Scientist: The target is a thioredoxin-like fold domain-containing protein from Obtectomera: MSLTIPFEPHDWLKNAMVYNKRFTNIPSKWIKENTDVLLLLFNTKGADKDGIVQKFYHIYECIKHANIPIEVIYVPLEETEDEMKASFEIQANWFTLMFDDSLVLELMYMYQITSVPHILVLKPDCTVISYHGIMDLEEYGKNAVITWLSTTACKKERKLNKEADMYGSNWNYLKIGTGDNKSIYRRRFALKS

The starting minibinder is: MRLSRRERRELRRRRLRKHLNLALDYFKDFFDRARRNTSDSDEVREEAIENIRDLAEFFFDDEDDPDEREFRREFERQARRYIRRHR

Modelled complex:
């Protein structure tokens, strides 16, 4: 047997178990249909020495306030579940894999991730826009994000998906159990609690 | 130097045109979804105007670049026109 990598990038998302801040399962079909750019954040407590991931939290808030369809899935590398949950709690209102999900290691092999923090920038079909999301952000800030969007924008496909809000992460304008329409954007952040 | 100042400006303006088209697409998607899912047309209009501001600040934030200011104004103009045409 050669020493070649056993996994190649493929459409792993279709079967992935992804969770929001309340640890509610988010159907991967919803993610694929409502996302133009998907980021995988590989990290563990204390690894972001230069604060680049921390700076991205602010950009992500601007993205969601403007209703731009980017999603993040945390790929947690903490040693204990308690550490993972503590780390995820202070992150932005995005998604995560569960602690000890076998997909964590599979993704590292699939995309040859060797260090953290690492941001992998993907299309919704799991093909790569950028292997070096942190470097992109360091050089260009939010212009990196705009560049990622320009390479993948799936214009018009998701405008017909009216079921998107039933999972408590209504990133688009749908009513969710209240009568108050004046905070449609802000409901995303309120629902994460 | 492989590119002149004029050529660099032309590339920048092409990029700004792509940004304008992206911002308009995201605005139209937001507005169309809001209209379909909210019965209060005045509330939708107010949220749409706020979304224009947020998208403009994200896509066109360099206040010192006259080209970027031009494309920001064009985005705002076209987005407001879209609201008026699709009440």

Colleague: All structures and binding effects here come from computation, not measurement.

Scientist: What does Y26->F + F30->L + E43->G + L55->V do to the binder's affinity?

Colleague: It lowers predicted affinity. On the binder's first helix, F26 lacks the hydroxyl that hydrogen-bonds to target D36, and L30 no longer reaches target Y173. On the second, V55 loses target I68, while G43 gives up only a marginal contact. The pose shifts, and the smaller side chains may fill the interface less well.

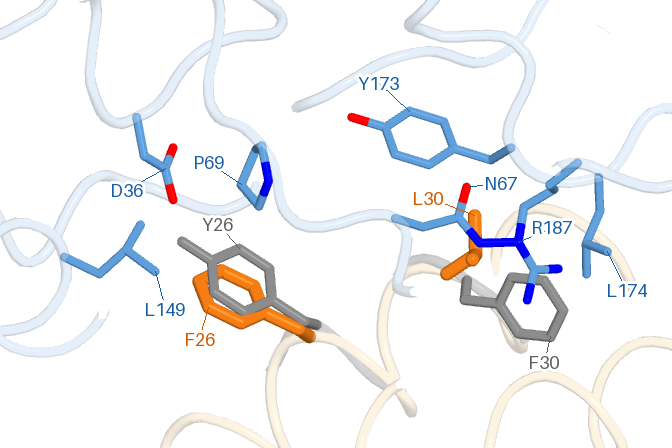
Y26->F and F30->L near target D36, N67 and Y173, with old side chains gray, new ones orange and target residues blue. These views use one predicted model apiece and draw its polar contacts as dashes; the discussion ignores those that don't recur across predictions.

Scientist: How does L55->F + E57->D + F59->L alter recognition of the target?

Colleague: Predicted recognition worsens sharply, with no reliable binding mode. In the running best, binder L55 lies against target A66 and I68, and F59 against target I146. Swapping their sizes may spoil that hydrophobic fit, though E57->D could contribute.

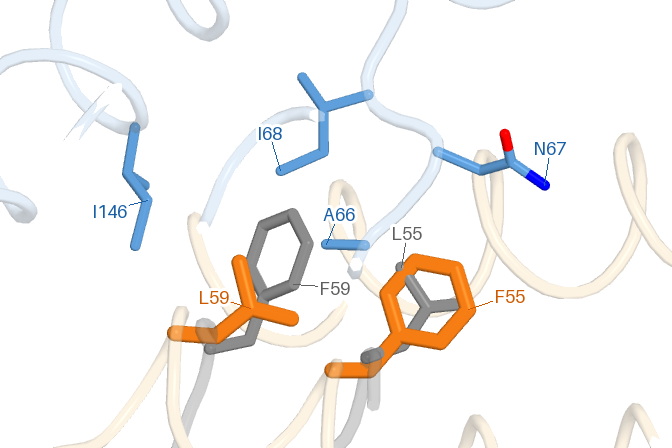
F59->L and L55->F beside target A66, I68 and I146.

Scientist: How does Y26->F + F30->Y + A34->E + F58->L change affinity?

Colleague: It is expected to fall steeply, and the complex becomes uncertain. Binder F58 normally nestles among target C62, I63, I68, K142, V145 and I146. Leucine may underfill that pocket, but the other substitutions share suspicion.

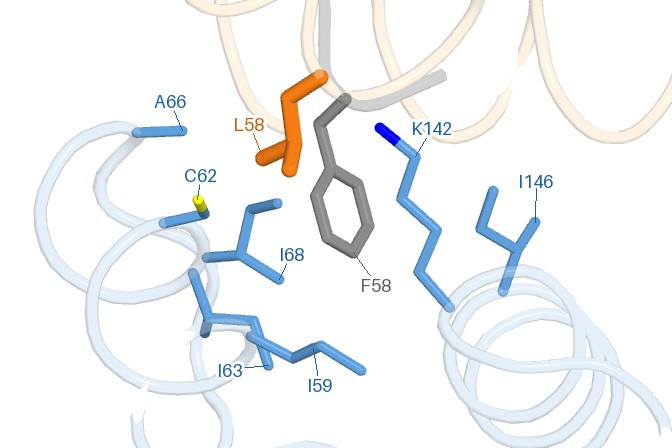
F58->L, overlaid on the earlier pose, among target C62, I63, I68 and I146.

Scientist: What does L22->M + R36->G + E43->S + E50->R do to affinity?

Colleague: It greatly lowers predicted affinity, leaving no dependable pose. Binder E50 pairs with target R186, so arginine there could turn attraction into repulsion. M22 also replaces a leucine resting on target L149 and S150, and glycine may loosen the first helix.

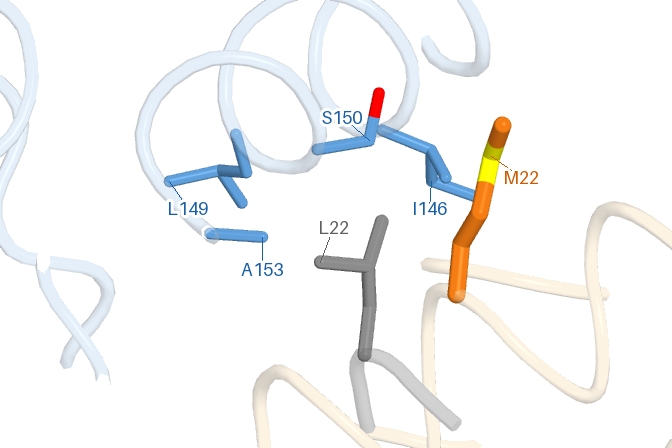
L22->M near target L149 and S150.

Scientist: How does R36->T + E43->T + D54->L + E57->M alter recognition?

Colleague: Modelled recognition is much worse, and the binder's placement is unclear. Its D54 hydrogen-bonds to target H65, which a leucine side chain cannot do. That is a plausible cause, since binder E57 bonds through its backbone and the other positions contribute little contact.

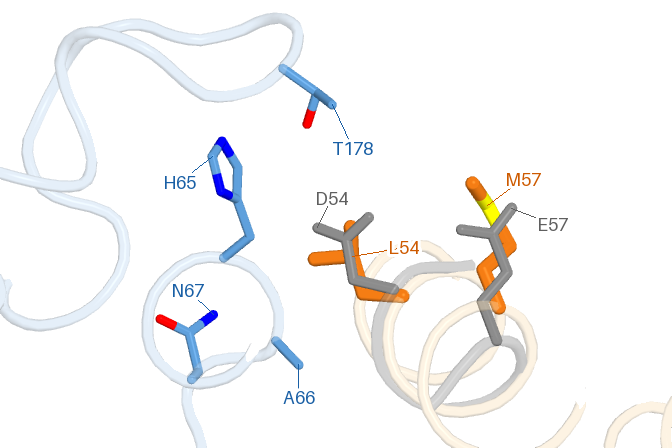
D54->L and E57->M near target H65 and A66.

Scientist: How does L22->Y + R33->Q + F58->L + D61->N change affinity?

Colleague: The prediction is a large drop, with no convincing complex. The binder again loses its F58 ring, along with the charge that pairs loop residue D61 with target K142. Their separate effects are unknown.

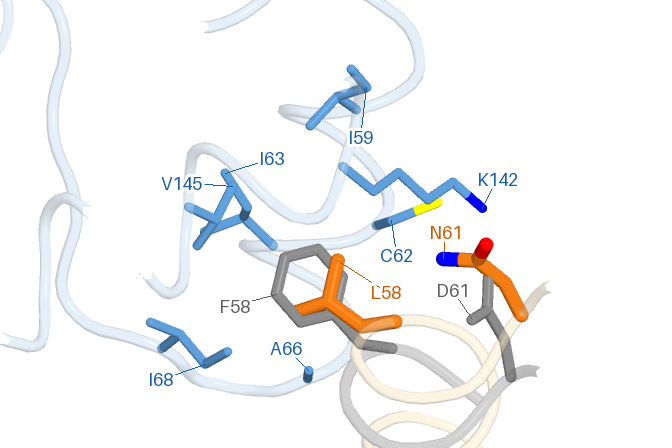
F58->L and D61->N near target I63, I68 and K142.

Scientist: What does R36->W + N37->M + E50->D + F59->L do to affinity?

Colleague: It lowers computed affinity severely, and no pose is trustworthy. Binder positions 36 and 37 have little contact to lose. The shorter D50 and L59 may struggle to reach target R186 and I146, respectively.

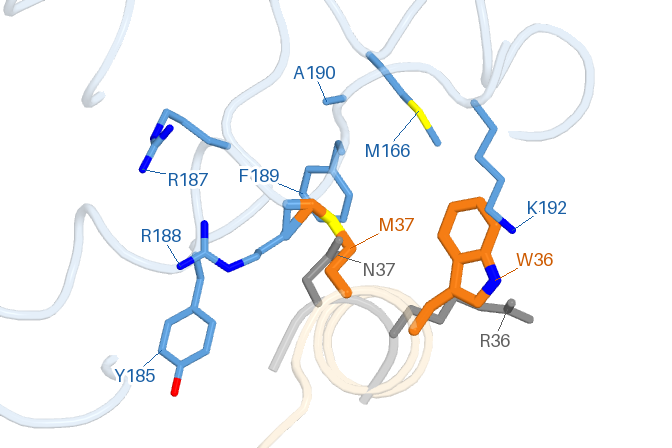
N37->M and R36->W near target R187, R188 and F189.

Scientist: How does D25->I + F30->W + E43->D alter recognition?

Colleague: Predicted recognition worsens greatly. Binder W30 loses phenylalanine's contacts with target N67 and Y173, and I25 no longer rests on target K155. The pose moves, breaking the salt bridge from binder D29 to target R158. Tryptophan may be too bulky here.

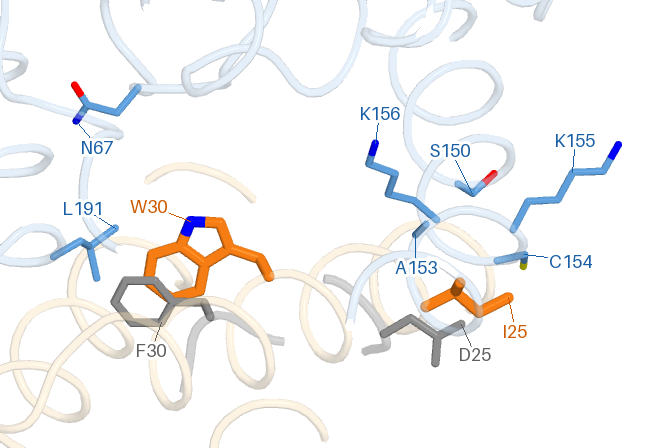
F30->W and D25->I near target N67, C154 and K155.

Scientist: How does L22->V + N37->A + D61->S change affinity?

Colleague: It probably stays about level in the model. Binder V22 keeps target S150 but loses L149, while A37 picks up target F189. S61 trades the salt bridge to target K142 for a hydrogen bond, so that charge pair appears dispensable.

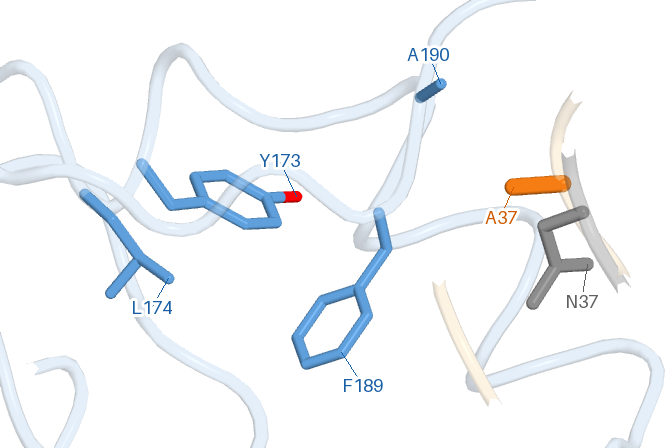
N37->A near target L174 and F189.

Scientist: What does Y26->F + E43->R + L55->E + F59->H do to affinity?

Colleague: It cuts predicted affinity heavily, leaving the pose unresolved. Binder E55 and H59 put charge or polarity where the running best meets target I68 and I146, which is likely costly. Binder Y26's hydroxyl is missing too.

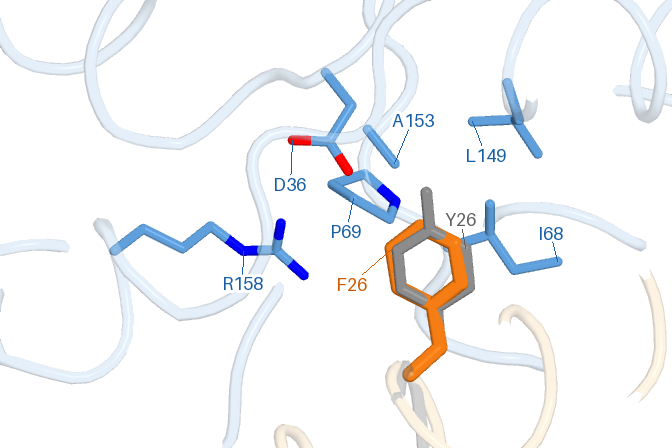
Y26->F, overlaid on the earlier pose, near target D36, P69 and L149.

Scientist: How does D25->M + R33->K + N37->Y alter recognition?

Colleague: Predicted recognition improves, and this mutant becomes the running best. Binder Y37 lies against target L160, where asparagine only grazed L174. K33 still touches target R158 without arginine's backbone hydrogen bond or close like-charge approach, and M25 makes only light contacts. The new packing and eased repulsion may outweigh binder D29's lost salt bridge as the pose shifts.

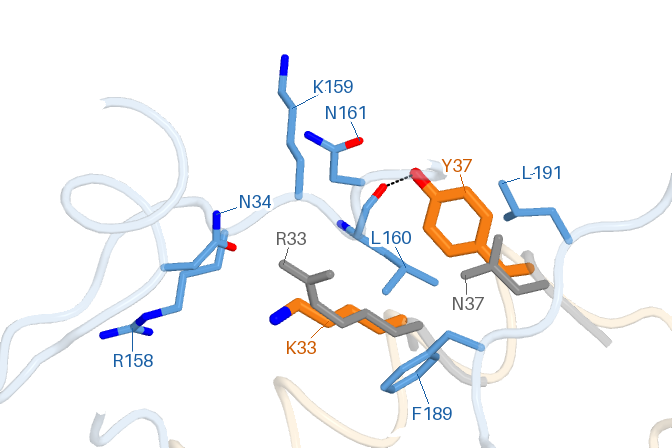
R33->K and N37->Y near target R158 and L160.

Scientist: How does K33->W + A34->E + S39->D + E50->F change affinity?

Colleague: Expected affinity is about unchanged, so the running best stays. Binder W33 contacts target L160 instead of R158. F50 packs against target R186 instead of pairing with its charge, while binder D29 regains its salt bridge. Gains and losses may cancel.

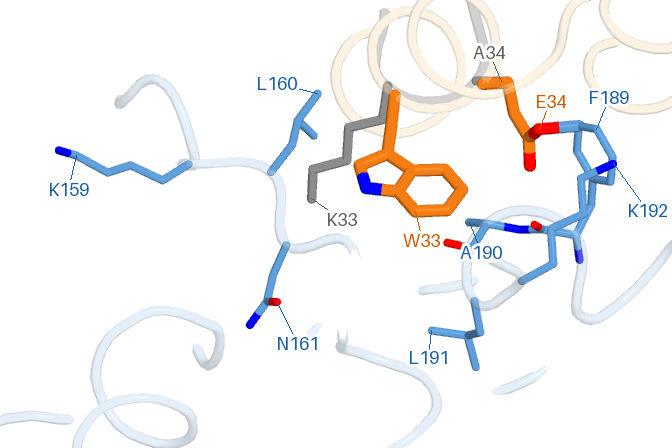
K33->W and A34->E near target L160 and F189.

Scientist: What does K28->E + D29->E + D54->N + D62->T do to affinity?

Colleague: It raises predicted affinity, and these substitutions carry forward. Binder E28 pairs with target K155, which lysine could not do. The longer E29 forms a salt bridge with target R158 and a hydrogen bond to the K156 backbone. Acids seem to suit this basic loop. In the shifted pose, binder N54 bonds to target H65's backbone, while T62 stays clear.

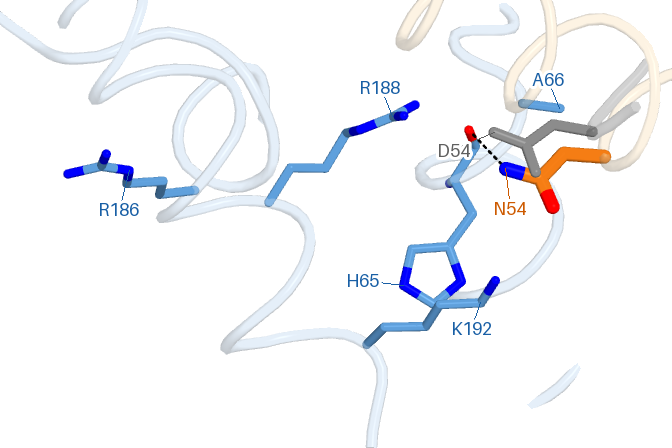
D54->N beside target H65 and A66.

Scientist: How does K33->R + R45->T + E47->L + E57->D alter recognition?

Colleague: Modelled recognition is essentially unchanged, and nothing carries forward. In the running best, binder K33 now pairs with target D165, and E47 with target R188. Both salt bridges disappear, suggesting neither is essential. Binder D57 keeps its backbone bond to target K142.

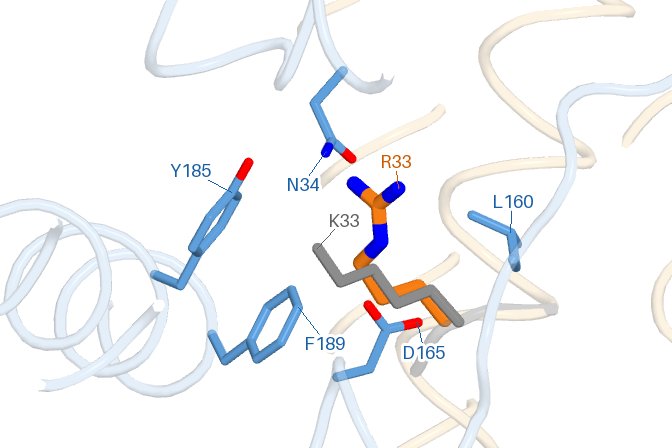
K33->R, with the old binder overlaid on the new pose, near target L160, D165 and F189.

Scientist: How does K18->L + K33->F + E46->A + E47->F change affinity?

Colleague: Predicted affinity rises, giving a new running best. Binder F33 exchanges its salt bridge for packing against target R158, K159, L160 and W171. F47 does likewise against target Y173 and L174. L18 gains target S150, while A46 stays out of contact. Covering nonpolar surface probably helps, though no single substitution can take the credit.

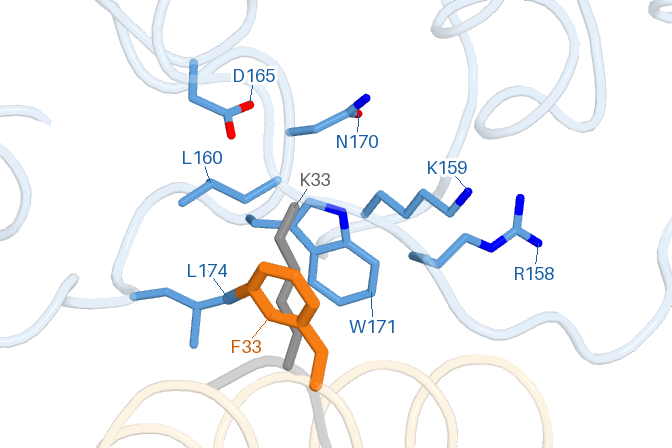
K33->F among target R158, K159, L160 and W171.

Scientist: What does L22->Q + F33->Y + F47->Y + E57->R do to affinity?

Colleague: It lowers predicted affinity sharply. Binder Y33 keeps target L160 and gains Y173, but loses R158, K159 and W171. Y47 moves to target I176, Q22 only brushes the target, and binder L18 loses target S150. The added polar groups may disrupt packing, and R57 brings positive charge near target K142.

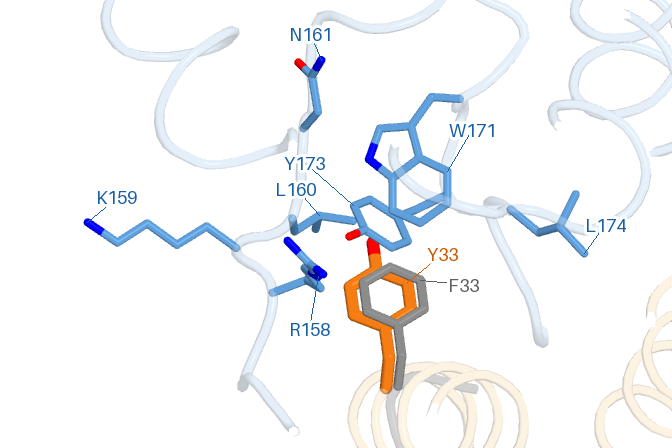
F33->Y near target L160, W171 and Y173.

Scientist: Which design is best overall?

Colleague: The K18->L + K33->F + E46->A + E47->F mutant, which inherits M25, E28, E29, Y37, N54 and T62. It has a confidently modelled interface and is predicted to bind far better than the start.

Its sequence is: MRLSRRERRELRRRRLRLHLNLALMYFEEFFDFARRYTSDSDEVRAFAIENIRNLAEFFFDTEDDPDEREFRREFERQARRYIRRHR

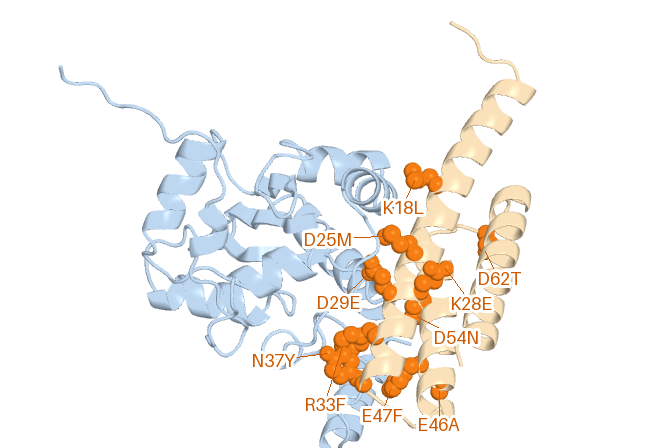
The final complex, with target pale blue, binder pale orange and side chains that differ from the start as orange spheres.

Scientist: What does this target want from a binder?

Colleague: The predictions favor a hydrophobic core of binder L55, F58 and F59 against the target surface around I68 and I146. Beside it, they favor binder Y26 bonding to target D36, F30 against target N67, and a small polar residue at 54 for target H65. Acidic binder residues at 28 and 29 suit target K155 and R158. Aromatic rings at binder 33, 37 and 47 cover target L160, W171, Y173 and L174.

Because substitutions come in groups, the cautions are inferences. The predictions argue against resizing the core or making it polar, removing Y26's hydroxyl, replacing F30, and combining tyrosines at 33 and 47 with a polar residue at 22.